The starting design was a nanobody that lay across a largely helical face of its target, arsenate reductase from Pseudomonadota. Every structure and outcome described here was computed, and no binding was measured.

Target sequence: MQLTPEQLFRLLSDPTRLRCIMLLQSEGSLCVCELTAALDIVQPKVSRHLATLRAAGLVVDERRGQWVHYRLPDNLPVWVQEILKATVHGHDDRTERERLAAMPARPFTIDRQSA

Starting nanobody: EVQLVESGGGVVQPGGSLRLSCAASGFISDRDIMYWYRQAAGIERELIASIYGANDIYYVDSVKGRFTISRDNSENTMYLQMNSLRAEDTGLYYCAKPDITPDNLFIDDEERLFVWGQGTLVTVSS

Predicted starting complex, target first:
């Protein structure tokens, strides 16, 4: 991954992409269903932003059973990791986290618990 | 440069079925999100279905249960199986994709910047 700082800040200047990254930072991994619910944004828009983030190397997808989950890569450069950690302090995701907690059935949470 | 060409439109009676194809001139992978849109006369183009990977599939409520989106990446083709067609399904059907690459990361949510096909006409009438 060869992100420049300019590219990183341009990617994160979009509110949807920023909110996705901040949720993945705090939750570890989420499926598109969970991201859609947390962000309260229609699924095709969320999926498009995930595709952009993946093309840039800021997220990876992995299959867990029948579902695809998104997470931050393990190999992010240290300077990117530090920017994301610092950004958490300026970012309020309480509403998104409340929506996520209020999902009536998170089928992926059930799968994680049974593993 | 990828080009998209739709086919499979035609005239069909209510309750009938059609299968639309969207052929791409270049490589299409599971990492490409692809869309079906439709446009009825006098109405703005509306998103009706999308597919990303194997399990990230979306349908607008008016077609859910009747339409099925699928893709065959070995043939660079996306499909829309339309069953139980109704008169309100009449319109011009387009496939589309954003052109996201490492060199073109900043395609905003401007649908006009997508790669679009010319459309295929579906007419549902008795």
């Amino acid at each position: 991954m060869q992100l420049t700082p300019e590219q990183l800040f341009r990617l994160l200047s979009d509110p949807t992409r920023l909110r996705c990254i901040m949720l993945l930072q705090s939750e570890g991994s989420l499926c598109v269903c969970e991201l859609t619910a947390a962000l309260d944004i229609v699924q095709p828009k969320v999926s498009r932003h995930l595709a952009t983030l993946r093309a840039a190397g800021l997220v990876v997808d992995e299959r867990r059973g029948q579902w695809v989950h998104y997470r931050l890569p393990d190999n992010l450069p240290v300077w990117v990791q530090e920017i994301l950690k610092a950004t958490v302090h300026g970012h309020d995701d309480r509403t998104e986290r409340e929506r996520l907690a209020a999902m009536p059935a998170r089928p992926f949470t059930i799968d994680r618990q049974s593993a | 440069e990828v080009q998209l060409v739709e086919s499979g439109g035609g005239v069909v009676q209510p309750g009938g079925s059609l299968r639309l194809s969207c052929a791409a001139s270049g490589f299409i992978s599971d990492r490409d999100i692809m869309y079906w849109y439709r446009q009825a006369a006098g109405i703005e183009r509306e998103l009706i279905a999308s597919i990303y990977g194997a399990n990230d599939i979306y349908y607008v409520d008016s077609v859910k249960g009747r339409f099925t989106i699928s893709r065959d990446n070995s043939e660079n083709t996306m499909y829309l199986q339309m069953n139980s067609l109704r008169a309100e399904d009449t319109g011009l059907y387009y496939c589309a994709k954003p052109d996201i690459t490492p060199d073109n990361l900043f395609i905003d949510d401007e649908e006009r910047l997508f790669v679009w096909g010319q459309g295929t006409l579906v007419t549902v009438s008795s």

Numbering is sequential along each chain. In the binder's CDR1 loop, Arg31 formed a salt bridge with target Asp61 but lay near the like charge of target Arg54. CDR2 covered target Val32, Gln43, Pro44 and Tyr70. In CDR3, Ile100 and Leu105 rested on target alanines, Phe106 met target Gln7, Arg10 and Leu11, and Asp109 and Phe114 engaged target Arg48.

The first variant swapped binder Tyr52 to Phe and Ile57 to Leu. Tyr52 had touched target Ala51 and Tyr70 and hydrogen-bonded to Arg54, while the Ile57 backbone bonded to target Gln43. The predicted effect was positive, and this became the parent sequence. The pose shifted, setting Phe52 against target Val32, Val68 and Tyr70, with Leu57 only grazing Gln43. That nonpolar patch plausibly suited the ring, though neither swap was tested alone.

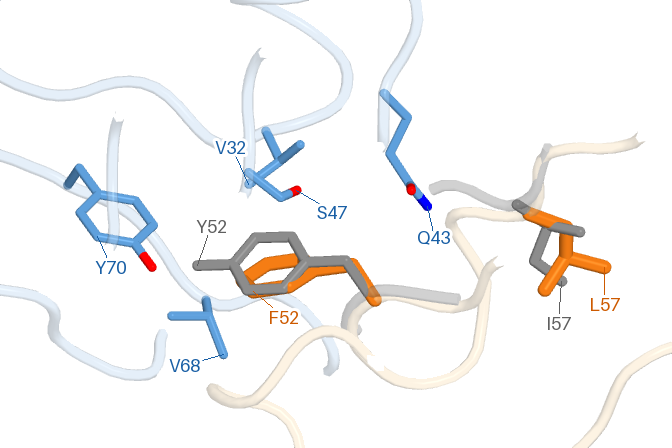
Tyr52 to Phe and Ile57 to Leu near target Val32, Gln43 and Tyr70, with old side chains gray, new ones orange and target residues blue. Each close-up shows one of several predicted models, with close polar atoms joined by dashes; the text follows the consensus of the predictions, so the two can differ.

Next came Ser50 to Tyr and Pro102 to Gly. The serine had hydrogen-bonded to target Gln43, and the proline had brushed target Ala55. The effect was predicted to be negative. No reliable pose emerged, so crowding by tyrosine or loosening by glycine remained conjecture.

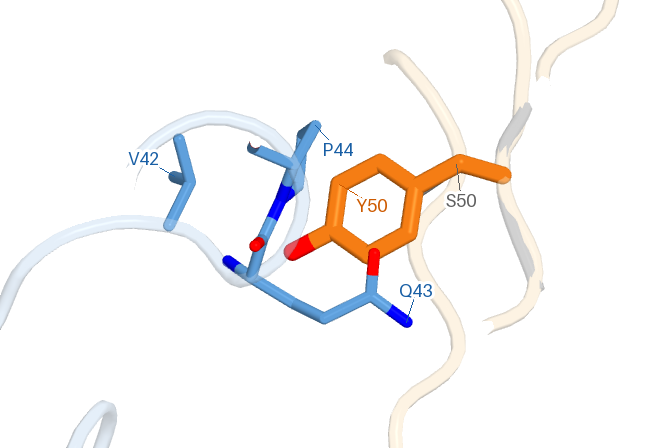
Ser50 to Tyr, overlaid on the earlier pose beside target Val42, Gln43 and Pro44.

One variant combined Asp30 to Arg, Arg31 to Leu, Tyr35 to Pro and Tyr58 to Leu. The charged pair had formed salt bridges with target Arg63 and Asp61, respectively, and both tyrosines had touched target Pro44. A strongly negative predicted effect followed, and the binder could not be placed with confidence. Charge repulsion, lost packing or a backbone distorted by proline could each have contributed.

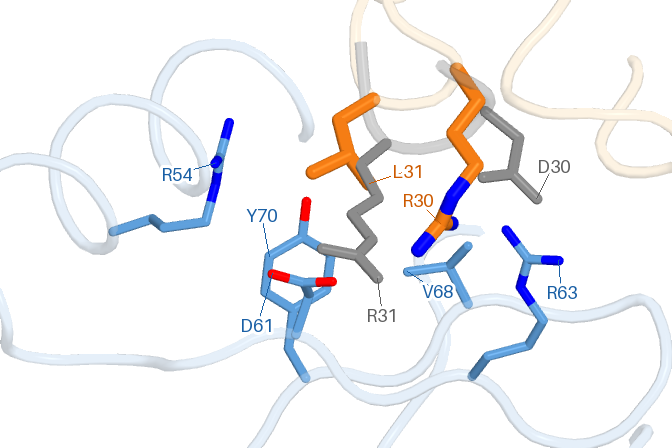
Arg31 to Leu and Asp30 to Arg near target Arg54, Asp61 and Arg63.

Thr101 to Leu and Pro102 to Ile altered two residues that scarcely reached target Ala55. Their predicted effect was negative, with no dependable pose. Such faint contacts did not explain the loss, which may have reflected loop shape.

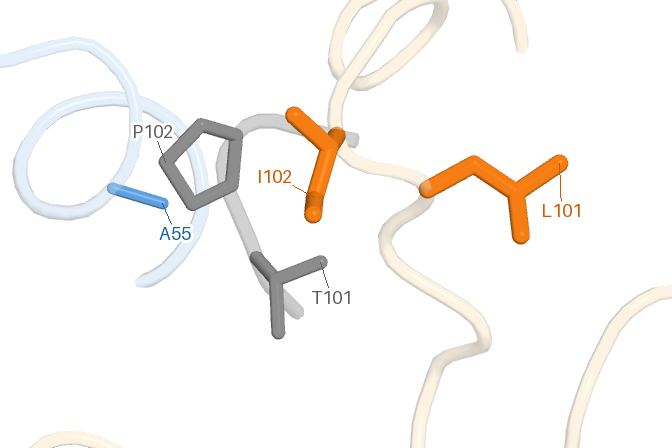
Pro102 to Ile and Thr101 to Leu beside target Ala55.

Ser50 to Asp and Ile100 to Glu replaced a hydrogen-bond partner of target Gln43 and a side chain resting on target Ala51 and Thr52. Here the predicted effect was strongly negative. The pose was uncertain, but burying new carboxylates at either site would probably have been costly.

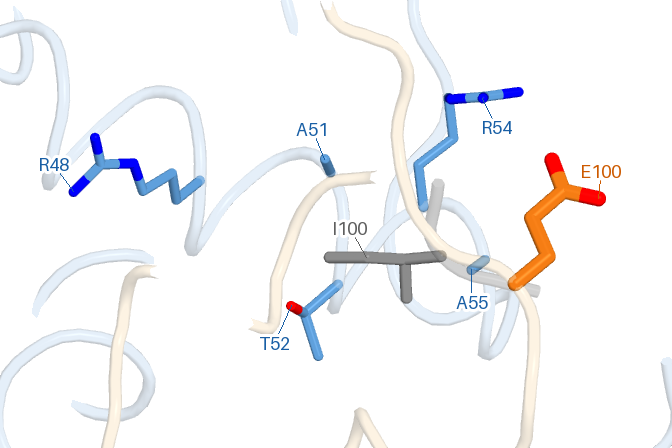
Ile100 to Glu near target Ala51 and Thr52.

Asp30 to Ser, Phe52 to Tyr, Leu57 to Thr and Glu110 to Asp were tried together. Asp30 and Glu110 had paired with target Arg63 and Arg48, Phe52 had occupied the nonpolar patch, and Leu57 had grazed target Gln43. The set had a negative predicted effect. Tyr52 kept its packing and added a hydrogen bond to target Tyr70, apparently too little to offset the loss of both salt bridges.

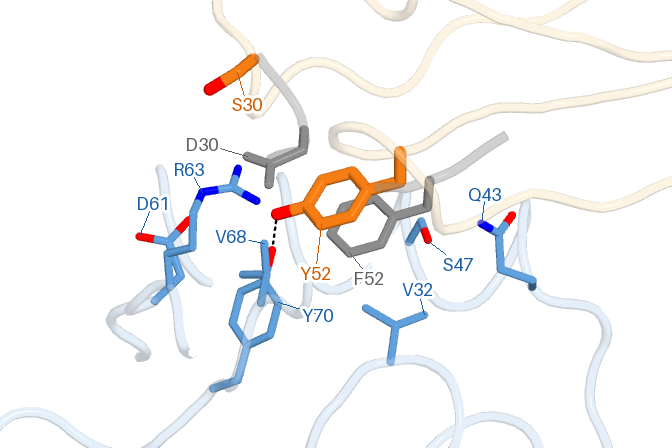
Phe52 to Tyr and Asp30 to Ser near target Val32, Arg63 and Tyr70.

Ile33 to Thr changed a residue lying on target Pro44 and Ser47, and the accompanying Phe114 to His changed one lying on target Arg48. The predicted effect was roughly neutral, so the parent sequence stayed. Thr33 still touched Ser47 while His114 lost steady contact, suggesting that the phenyl ring was dispensable.

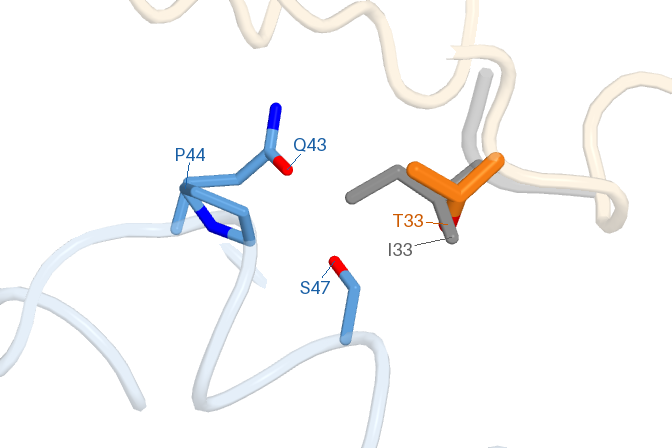
Ile33 to Thr beside target Pro44 and Ser47.

Another variant paired Tyr58 to Arg with Phe106 to Tyr. Tyr58 had covered target Val42, Gln43 and Pro44, and Phe106 had covered target Gln7, Arg10 and Leu11. The prediction showed a large negative effect and no trustworthy pose. Either site may have tolerated added polarity poorly.

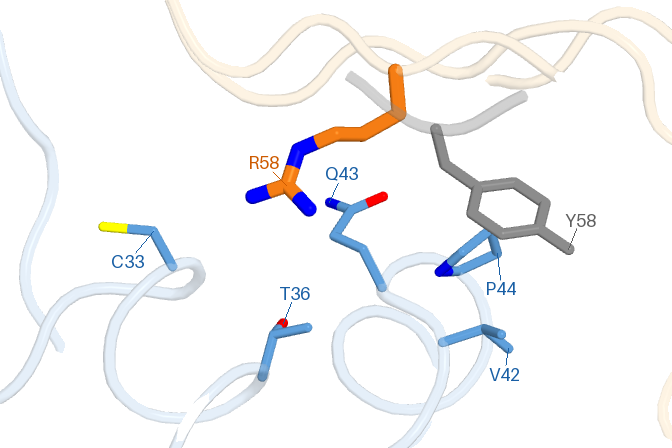
Tyr58 to Arg near target Val42, Gln43 and Pro44.

Asp30 to Ser and Glu110 to Asp then recurred on their own, replacing the partners of target Arg63 and Arg48. The pair's predicted effect was negative. Neither new residue held a steady contact, probably because serine lacked the charge and aspartate the reach.

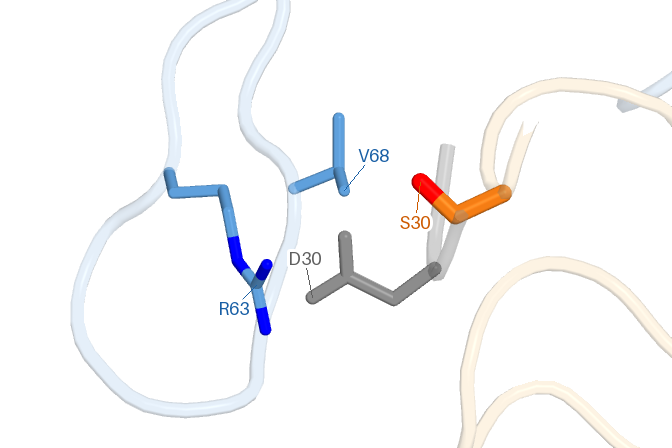
Asp30 to Ser near target Arg63 and Val68.

Leu105 to Ile came with Phe114 to His. The leucine had lain against target Thr52, Ala55 and Ala56, and the phenylalanine against target Arg48. Little change was predicted, and the variant was not kept. His114 again lost its contact, while Ile105 settled on target Leu11 and Thr52, seemingly an even trade in packing.

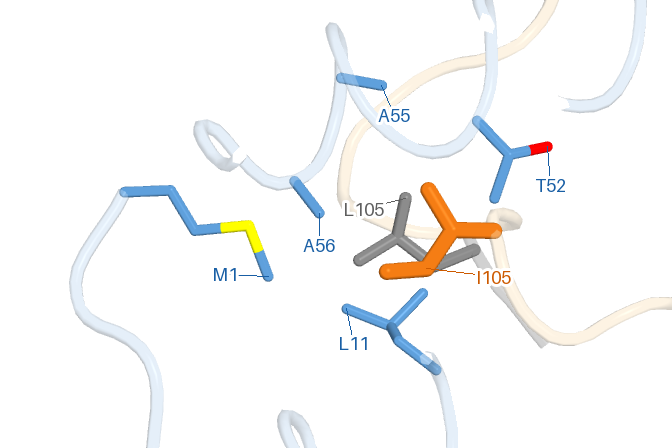
Leu105 to Ile among target Leu11, Thr52, Ala55 and Ala56.

The next swaps were Asp30 to Ser, Phe52 to Tyr, Ala54 to Pro and Leu57 to Ile. Asp30 had bridged to target Arg63 and Phe52 had sat on the nonpolar patch, whereas the other two had made little contact. Their predicted effect came out negative. Without a reliable pose, removal of the salt bridge was only a plausible cause.

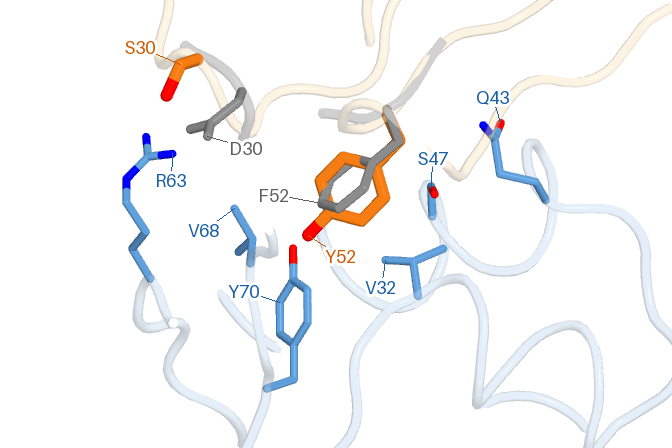
Phe52 to Tyr and Asp30 to Ser, overlaid on the earlier pose near target Arg63, Val68 and Tyr70.

Pro98 to Leu and Asp99 to Asn changed two CDR3 residues with no steady target contact. The effect was predicted to be positive, and both entered the parent sequence. Leu98 now lay against target Arg48, while Asn99 still had no partner. Leucine can pack along the hydrocarbon stem of arginine, though a freer backbone or the removed charge might also have helped.

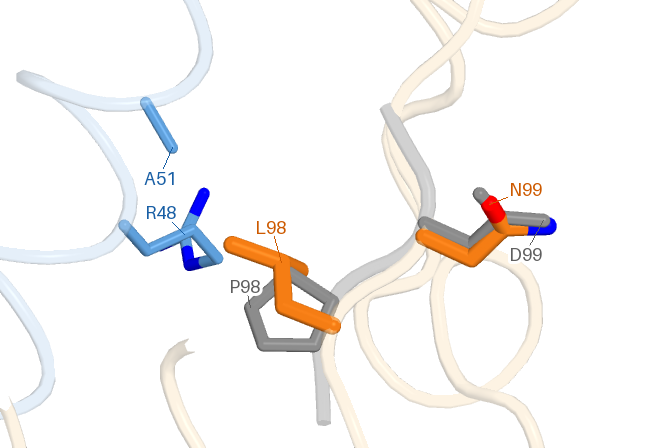
Pro98 to Leu and Asp99 to Asn near target Arg48 and Ala51.

Arg31 to Ser, Phe52 to Tyr, Leu57 to Thr and Asn99 to Gln followed. Arg31 had paired with target Asp61 and Phe52 had covered the nonpolar patch, while the others touched little or nothing. Together they gave a negative predicted effect. Ser31 hydrogen-bonded to target Asp61 and Tyr52 to target Tyr70, and these contacts identified no clear cause.

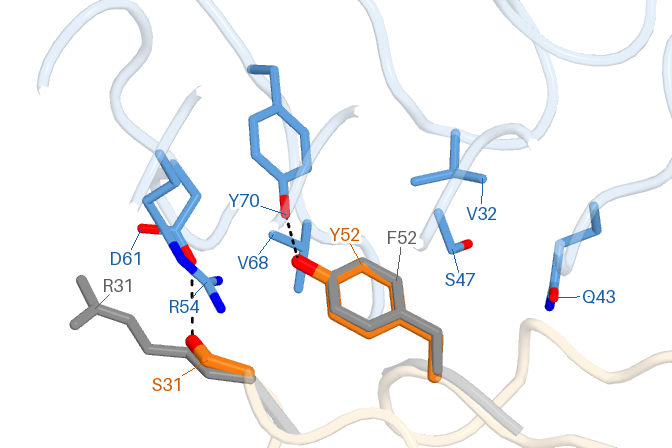
Phe52 to Tyr and Arg31 to Ser near target Asp61, Val68 and Tyr70.

Phe52 to Leu replaced the ring on target Val32, Val68 and Tyr70, alongside Leu113 to Phe at a position just brushing target Arg48. The predicted effect was about neutral, leaving the parent sequence unchanged. Leu52 kept both valines but lost Tyr70, and Phe113 leaned on Arg48, perhaps in compensation.

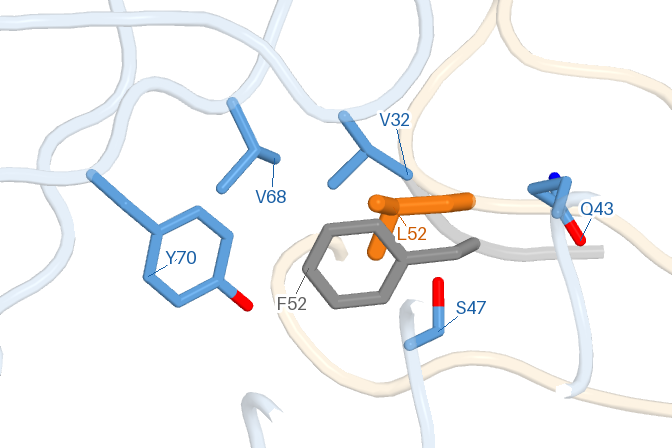
Phe52 to Leu beside target Val32, Val68 and Tyr70.

A further variant carried Phe52 to Tyr, Gly53 to Ser, Ala54 to Pro and Leu105 to Ile. Phe52 had held the same patch and Leu105 had touched target Thr52, Ala55 and Ala56, while Gly53 and Ala54 had little contact. With a positive predicted effect, it became the parent sequence. Tyr52 now hydrogen-bonded to target Asp61 and touched Arg63 and Val68, and Ile105 reached target Leu11. Ser53 and Pro54 hardly engaged the target, but may have reshaped CDR2 to give the hydroxyl a setting it had lacked in earlier variants.

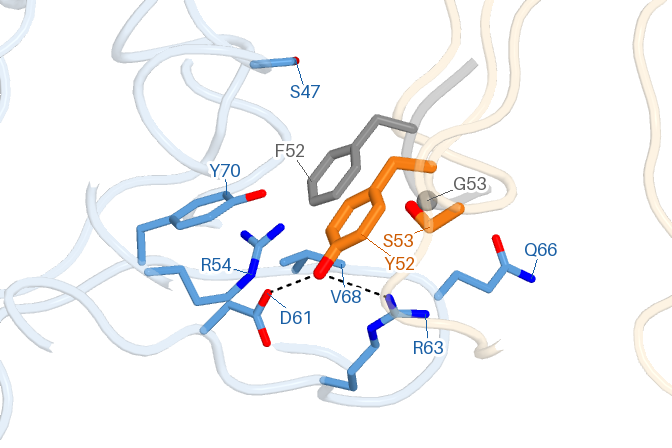
Phe52 to Tyr and Gly53 to Ser near target Asp61, Arg63 and Val68.

Arg31 to Ser and Glu110 to Trp replaced the salt-bridge partners of target Asp61 and Arg48. Arg31 had also lain near the like charge of target Arg63. The predicted effect was positive, and both swaps were kept. Trp110 spread over target Arg48 and His49, binder Tyr35 gained a hydrogen bond to Arg48, and Ser31 merely grazed target Arg54. Broad aromatic packing and relief of repulsion may have outweighed the lost bridges, although neither swap was isolated.

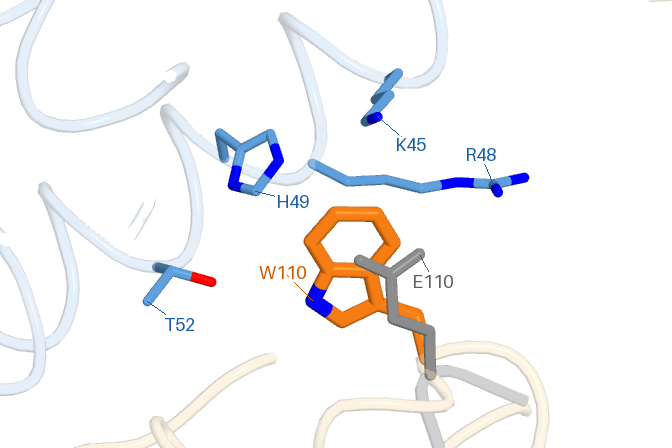
Glu110 to Trp beside target Arg48 and His49.

This variant was the best overall, with a confidently modelled interface and a large positive predicted effect relative to the start.

Final nanobody: EVQLVESGGGVVQPGGSLRLSCAASGFISDSDIMYWYRQAAGIERELIASIYSPNDLYYVDSVKGRFTISRDNSENTMYLQMNSLRAEDTGLYYCAKLNITPDNIFIDDWERLFVWGQGTLVTVSS

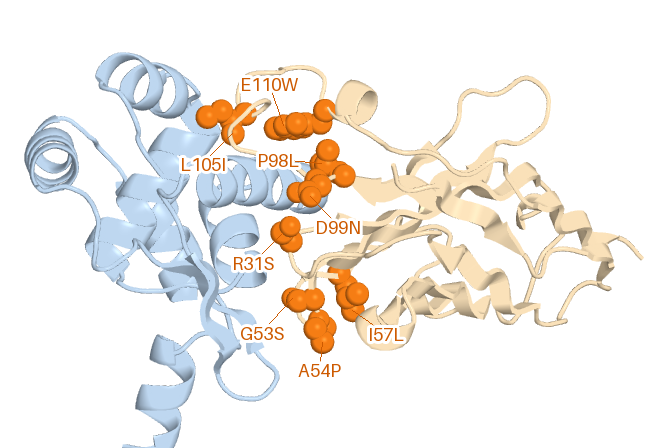
The final complex, with the target pale blue, the binder pale orange and side chains that differ from the start as orange spheres.

The predictions favored a binder that surrounded target Arg48, with Leu98 and Trp110 packing against it and Tyr35 and Tyr37 supplying hydrogen bonds. Nonpolar side chains suited the helices: Ile100 on target Ala51 and Thr52, Leu or Ile at binder position 105, and Phe106 by target Leu11, with the ring of Tyr58 on target Pro44. Binder position 52 depended on its setting, taking Phe or Leu on the target's valines, or Tyr bonded to target Arg54 and Asp61 in the altered CDR2.

The predictions disfavored variants that put charge at binder positions 50, 58 or 100, replaced Asp30 or Pro102, or shortened residue 110 so that it missed target Arg48. All of those swaps came in company, so each caution was an inference from combined changes.